Client: Which surface does my 67-residue minibinder cover on the antibiotic biosynthesis monooxygenase from Pseudonocardiaceae?

The target sequence is: MGWPETHRYYAALREIENTLDRTERLPWHAGYQAIFGDRHTLLLALWRRWEIMVQAQGDDVTAAELAAAHPGLVRVLRAHATELAPLRFTDPVGEFAWGGAA

My starting binder is: PSKAERPEPVYLAFVVLNEAAKNGLPLSKKQKKKFRKRMRKIAKRELPSDDFKEDVIKIIKEIQAEQ

Predicted starting complex, target first:
Amino acid sequence: MGWPETHRYYAALREIENTLDRTERLPWHAGYQAIFGDRHTLLLALWRRWEIMVQAQGDDVTAAELAAAHPGLVRVLRAHATELAPLRFTDPVGEFAWGGAA
Amino acid sequence: PSKAERPEPVYLAFVVLNEAAKNGLPLSKKQKKKFRKRMRKIAKRELPSDDFKEDVIKIIKEIQAEQ
């Protein structure tokens, strides 16, 4: 996958998170359908975004502090926790990314 | 919350790190701390390269080689 396609994918996730900070509704239109396929896949992509943000912060902030900085994202993930149950919403970065399954 | 319109280089570097780990290039917790530091330094300048993924993988391999 080339950099332009990768960039568009992650730019869309950032745009969606920005929208979620202003509204409770998960935004959905043909452009997002083309990128993510369906709402379930978008929700999993948002979960991965959270997971990677936690990982990228390392020990600098707690997950709770990061959640306070990303209220829209956290709210939507909590509201869909049952659908996302195989992946813990607040899993530690290292355990979630690699080690938990082994 | 204010977010830059540009890609988030450190976030994207961890996207690459996670994919590399699935393909046999995992980093330990200590090595991830080194990786994060190096990516933060690089993120202070623009990364316009189409080879961003390859550049990140090279850094992962360098960190593994340091033991």

Consultant: Binder helix 1 lies across the target's W3, Y10, R14, R49, I52, Q55 and A56, a mix of greasy and polar side chains. Helix 2 meets the target stretch from Q55 to D60, and helix 3 reaches W3. All structures and binding effects here are computed, and none is measured.

Client: With V15S, is binding tightened or loosened?

Consultant: Seemingly neither, in the prediction. Binder V15, in helix 1, rests against target Y10 and I52. Serine trades that for a hydrogen bond to Y10 as the binder repositions, which may offset the lost hydrophobic contact. The parent sequence, meaning the best design so far, stays unchanged.

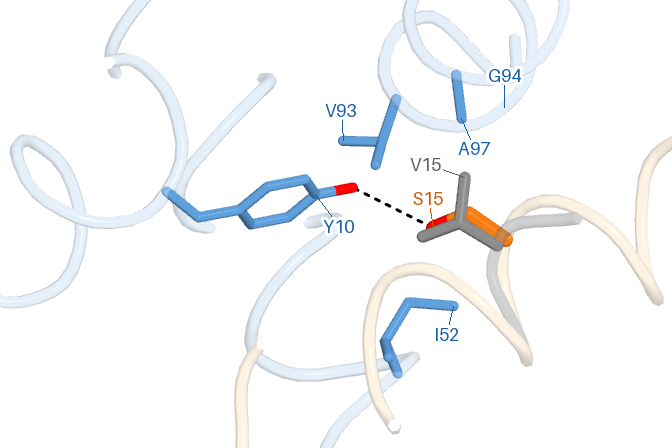
V15S near target Y10 and I52, with the old side chain gray, the new one orange and target residues blue. Each close-up shows one of several predicted models, with close polar atoms joined by dashes; only those that persist from model to model count as bonds in the text.

Client: What is the expected outcome of L12F, K32L, R36M and F52M together?

Consultant: Binding is likely much impaired, and no reliable bound arrangement emerges. In the parent, L12 and F52 touch target W3, with L12 also on Y10. Binder K32 skims target Q55, while R36 hydrogen-bonds to the backbone of Q55 and A56. Methionine's side chain cannot donate those bonds, but no single replacement can be blamed.

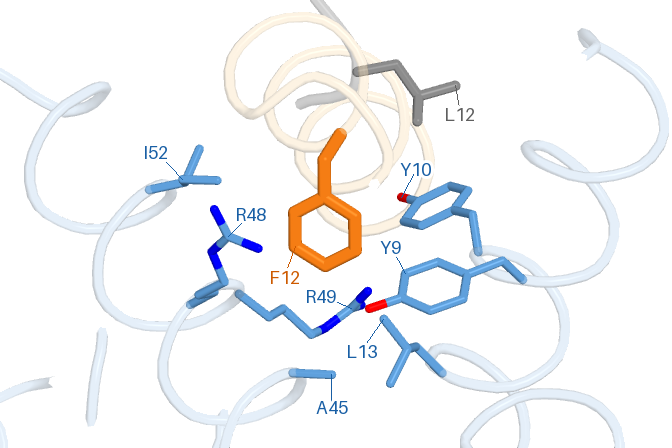
L12F with target Y10, L13, R49 and I52.

Client: Does F14R strengthen the hold?

Consultant: No, predicted binding gets far weaker. Binder F14 lays its ring against target Q55 and A56, and with arginine the binder has no dependable placement. A flexible, charged chain is probably a poor substitute for that flat, nonpolar face.

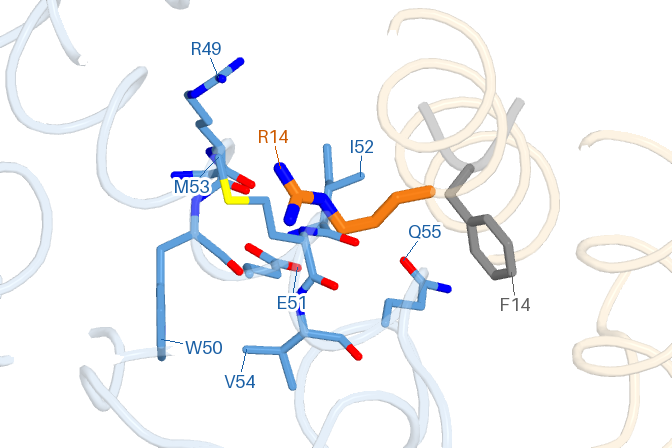
F14R laid onto the parent's pose, near target I52, M53 and Q55.

Client: Does Y11E tighten or loosen binding?

Consultant: Neither, by the look of the model. Binder Y11 contacts target Y10, R49 and I52. In a shifted arrangement, glutamate keeps I52 and forms a salt bridge with R49, which binder E8 gives up. One acid seems to stand in for another, and the parent keeps tyrosine.

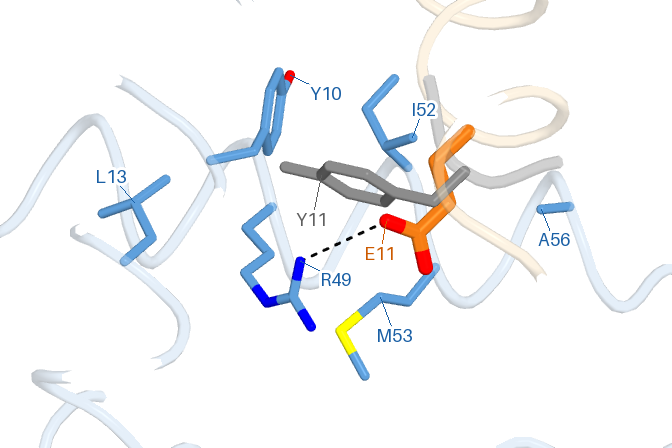
Y11E with target Y10, R49 and I52.

Client: What should I expect from L12W?

Consultant: Binding is likely comparable to the parent's. Tryptophan keeps leucine's contacts with target W3 and Y10 and adds H7. The binder moves, bringing its V10 against target A56 but breaking the bridge from its E8 to target R49. Gains and losses may cancel, so L12 stays.

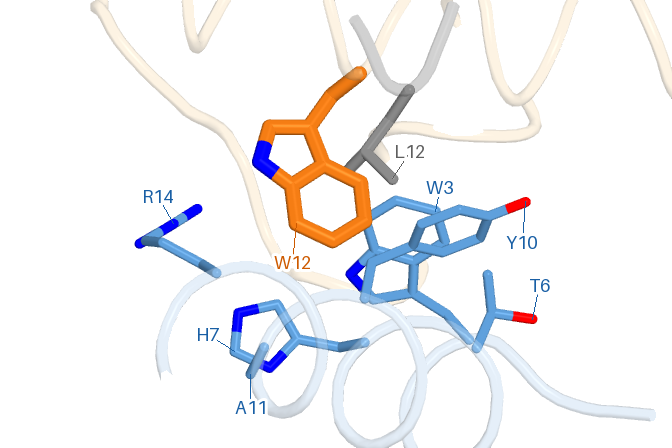
L12W with target W3, H7 and Y10.

Client: Do E5I, E8L, L12Y and F14Y together strengthen binding?

Consultant: No, it is predicted to be much weaker, with no trustworthy complex. Binder E5 has no lasting contact to lose, but E8L removes the charge paired with target R49. L12Y and F14Y put hydroxyl-bearing rings where the parent meets target W3 and Y10, and Q55 and A56. Their separate effects are unknown.

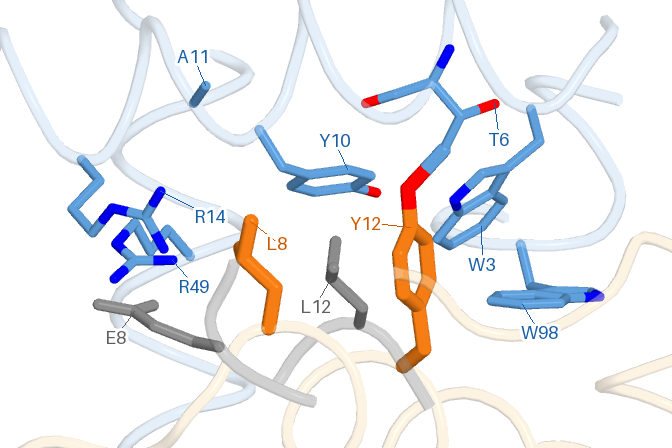
L12Y and E8L with target W3, Y10, R14 and R49.

Client: Is binding tighter or looser with V16Y?

Consultant: Tighter, according to the prediction. Binder V16, in helix 1, makes no persistent contact, and tyrosine only brushes target T6. The binder also resettles, and its F52 leaves target W3. These contacts do not really explain the gain. V16Y joins the parent sequence.

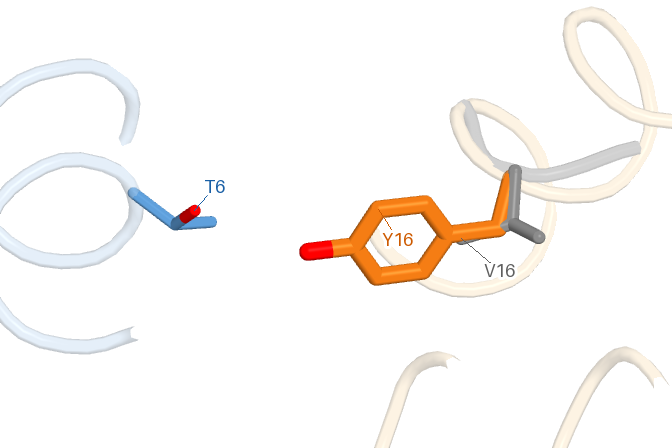
V16Y beside target T6.

Client: How is P7E expected to compare with that new parent?

Consultant: Binding is likely improved. Binder P7 sits against target H7 and Y10, whereas glutamate hydrogen-bonds to target H70. The binder shifts, and its R6 loses a backbone hydrogen bond to target R14. The longer, polar side chain may help by reaching a partner that proline cannot. P7E is carried forward.

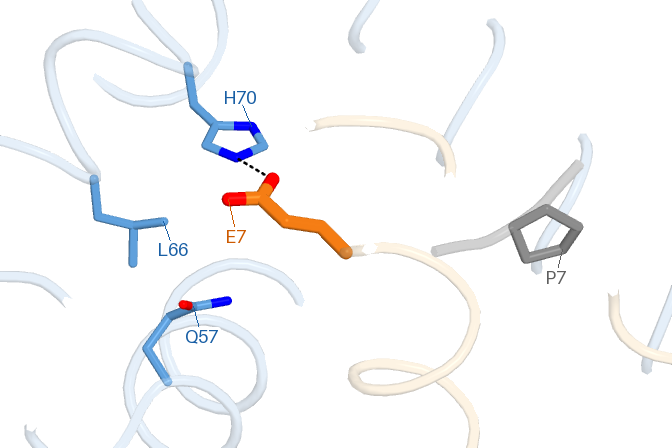
P7E with target Q57, L66 and H70, the old binder laid onto the new pose.

Client: Does P26D strengthen the hold?

Consultant: No, modelled binding gets weaker. Neither proline nor aspartate in this binder loop steadily touches the target, so the contacts offer no explanation. P26 stays.

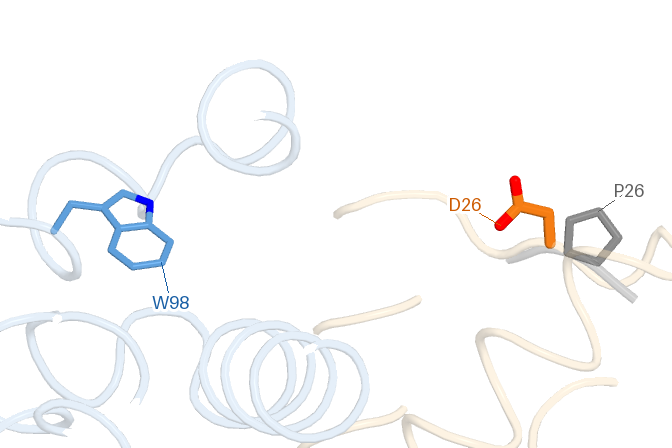
P26D with target W98.

Client: Does F14L tighten or loosen it?

Consultant: It loosens it greatly, by the look of the model, leaving no convincing bound position. Leucine is hydrophobic but lacks the ring that binder F14 sets against target Q55 and A56. Taken with F14R, this suggests that shape matters here as well as greasiness.

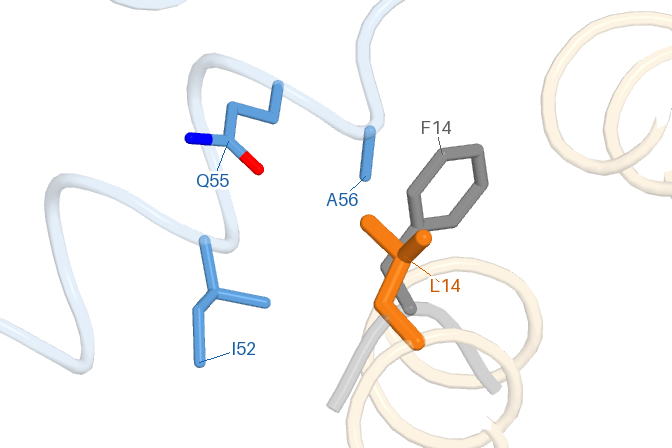
F14L with target I52, Q55 and A56.

Client: What is the forecast for N18D?

Consultant: Binding is likely much impaired. Binder N18, in helix 1, hydrogen-bonds to target Q55, while aspartate pairs with target R48 instead. The binder moves, its Y16 gains target W3, and its E8 loses target R49. The new charge may draw the helix away from a better fit.

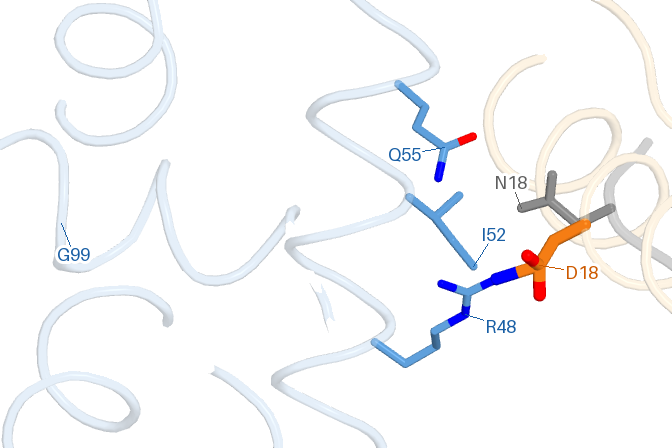
N18D with target R48, I52 and Q55.

Client: Does V15L strengthen binding?

Consultant: No, computed binding gets far weaker. Leucine keeps valine's contact with target I52 but loses Y10 as the binder shifts. Since the small serine is tolerated, I infer that this position has little room for a longer side chain.

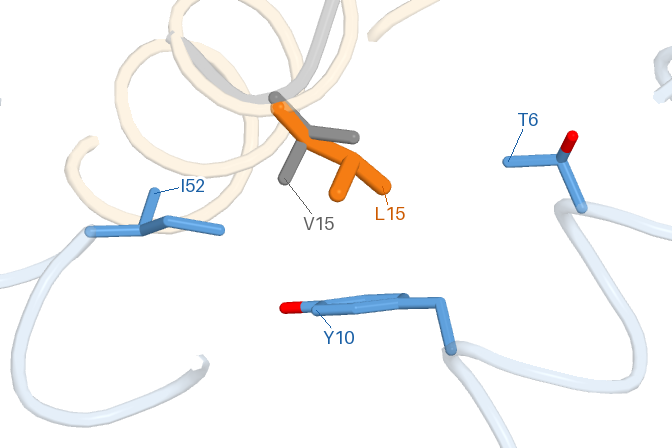
V15L with target T6, Y10 and I52.

Client: With R6Q, is binding tightened or loosened?

Consultant: Tightened, the prediction suggests. Neither residue at binder position 6 holds a steady target contact, but binder Y16 now leans on target W3. That aromatic pairing may contribute, though it also appears with N18D and does not rescue that variant. R6Q enters the parent sequence.

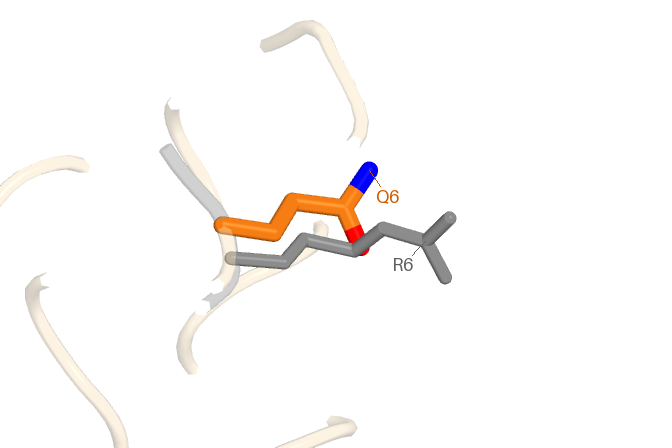
R6Q, with no target residue close enough to be drawn.

Client: What is expected of N18D in this updated parent?

Consultant: Binding is again likely much impaired. Aspartate once more swaps target Q55 for R48. Binder E8 switches its salt bridge from target R49 to R14, and binder R36 loses its close fit against target A56 and Q57. In both backgrounds, the neutral amide seems better suited than a charge.

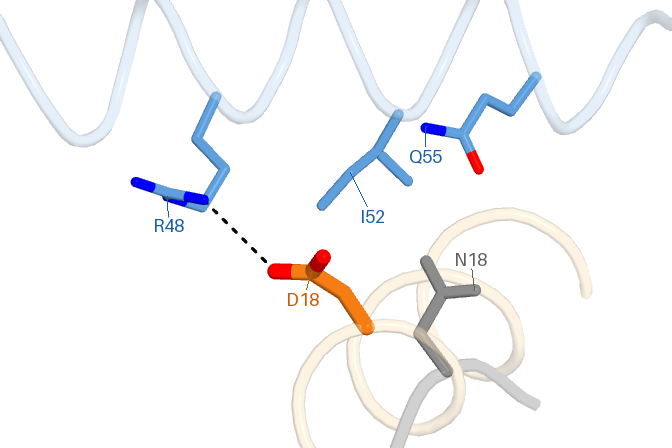
N18D in the updated parent, with target R48, I52 and Q55.

Client: Do P26E, M39I, R40K and Q64V together strengthen the hold?

Consultant: Yes, they are predicted to strengthen it. In helix 2, K40 keeps arginine's hydrogen bond to target Q57 and salt bridge to D60, though it no longer nestles against D60. Binder positions 26, 39 and 64 make no regular target contact before or after. The contacts leave the gain unexplained, and all four replacements go forward as a group.

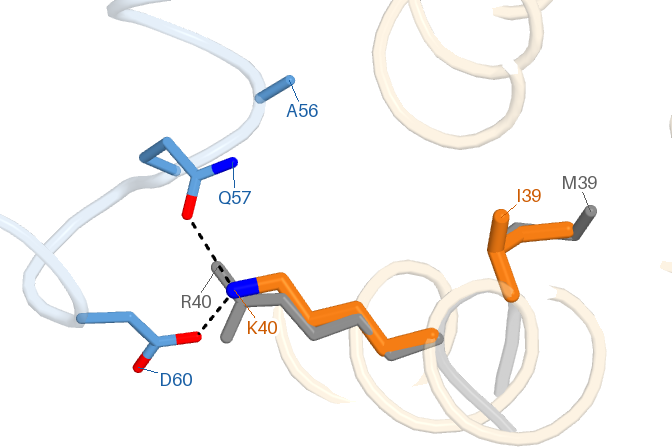
R40K and M39I with target A56, Q57 and D60.

Client: Is binding tighter or looser with Y11H, R36K, K40H and K53V?

Consultant: Much looser, going by the model. Binder H11 keeps target R49, I52 and M53 but loses Y10. Binder K36 bonds to the backbone of target Q55 and Q57 and pairs with D59, giving up arginine's snug contact with A56 and Q57. Binder H40 trades target Q57 and D60 for the A56 backbone, while V53 touches target W3 as lysine does. Losing the D60 salt bridge may hurt, but nothing isolates it.

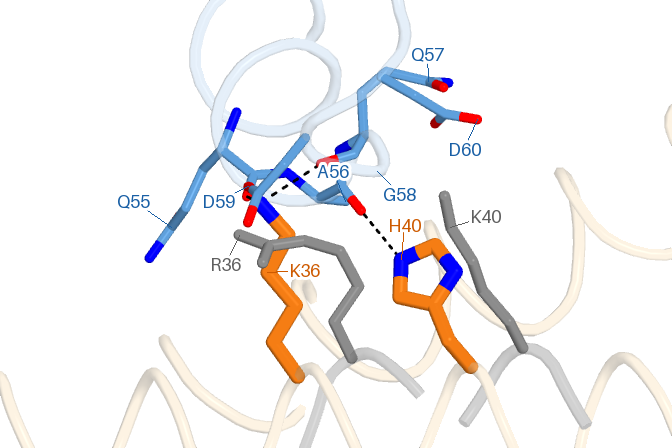
R36K and K40H with the target stretch from Q55 to D60.

Client: What is the expected outcome of E8D?

Consultant: Binding is likely much impaired. Binder E8 lies against target R14 and forms a salt bridge with R49, while aspartate, one carbon shorter, holds neither. The binder shifts so that its E7 takes both arginines and abandons target H70, and its K40 loses the bond to target Q57. Reach appears to matter as well as charge.

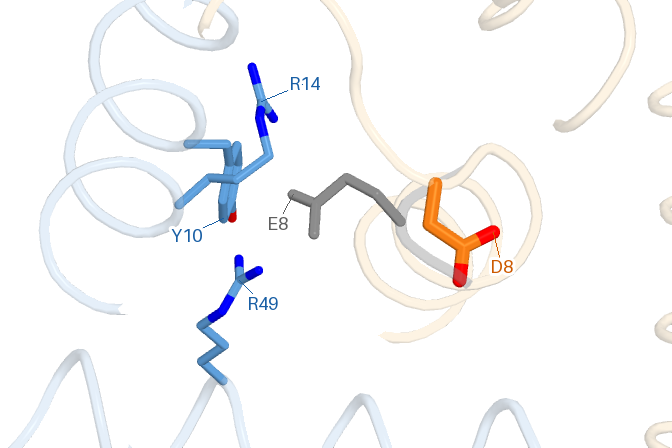
E8D with target Y10, R14 and R49.

Client: Which design comes out best overall?

Consultant: The one carrying R6Q, P7E, V16Y, P26E, M39I, R40K and Q64V. It is predicted to bind far better than the start, with a confidently modelled interface.

Its sequence is: PSKAEQEEPVYLAFVYLNEAAKNGLELSKKQKKKFRKRIKKIAKRELPSDDFKEDVIKIIKEIVAEQ

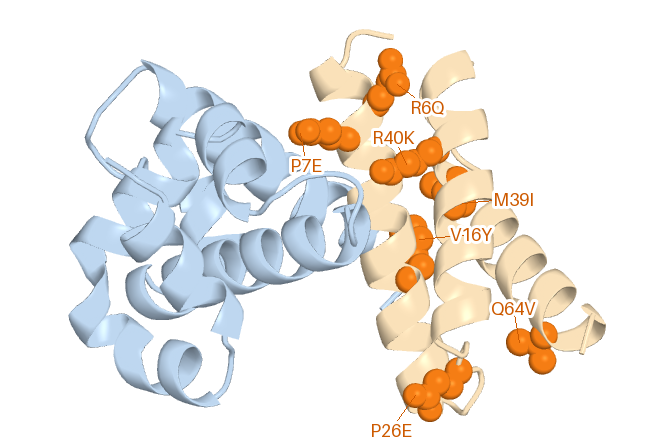
The whole final complex, with the target pale blue, the binder pale orange and side chains that differ from the start as orange spheres.

Client: So what does this target want from a binder?

Consultant: The predictions favor a closely fitted helix 1. That means phenylalanine at binder position 14 against target Q55 and A56, a small residue at 15 beside target Y10 and I52, and neutral asparagine at 18 for target Q55. Glutamates at 7 and 8 reach target H70 and R49 respectively, and tyrosine at 16 meets target W3. Binder positions 11 and 12 are more forgiving, accepting glutamate and tryptophan respectively.

On helix 2, the best design keeps R36 for the target backbone at Q55 and A56, and a positive charge at 40 for target D60, although neither is tested alone.

The predictions argue against arginine or leucine at binder position 14, leucine at 15, and aspartate at 8, 18 or 26. Conservative-looking replacements can be costly here, and a new salt bridge is no sure gain when it displaces existing contacts.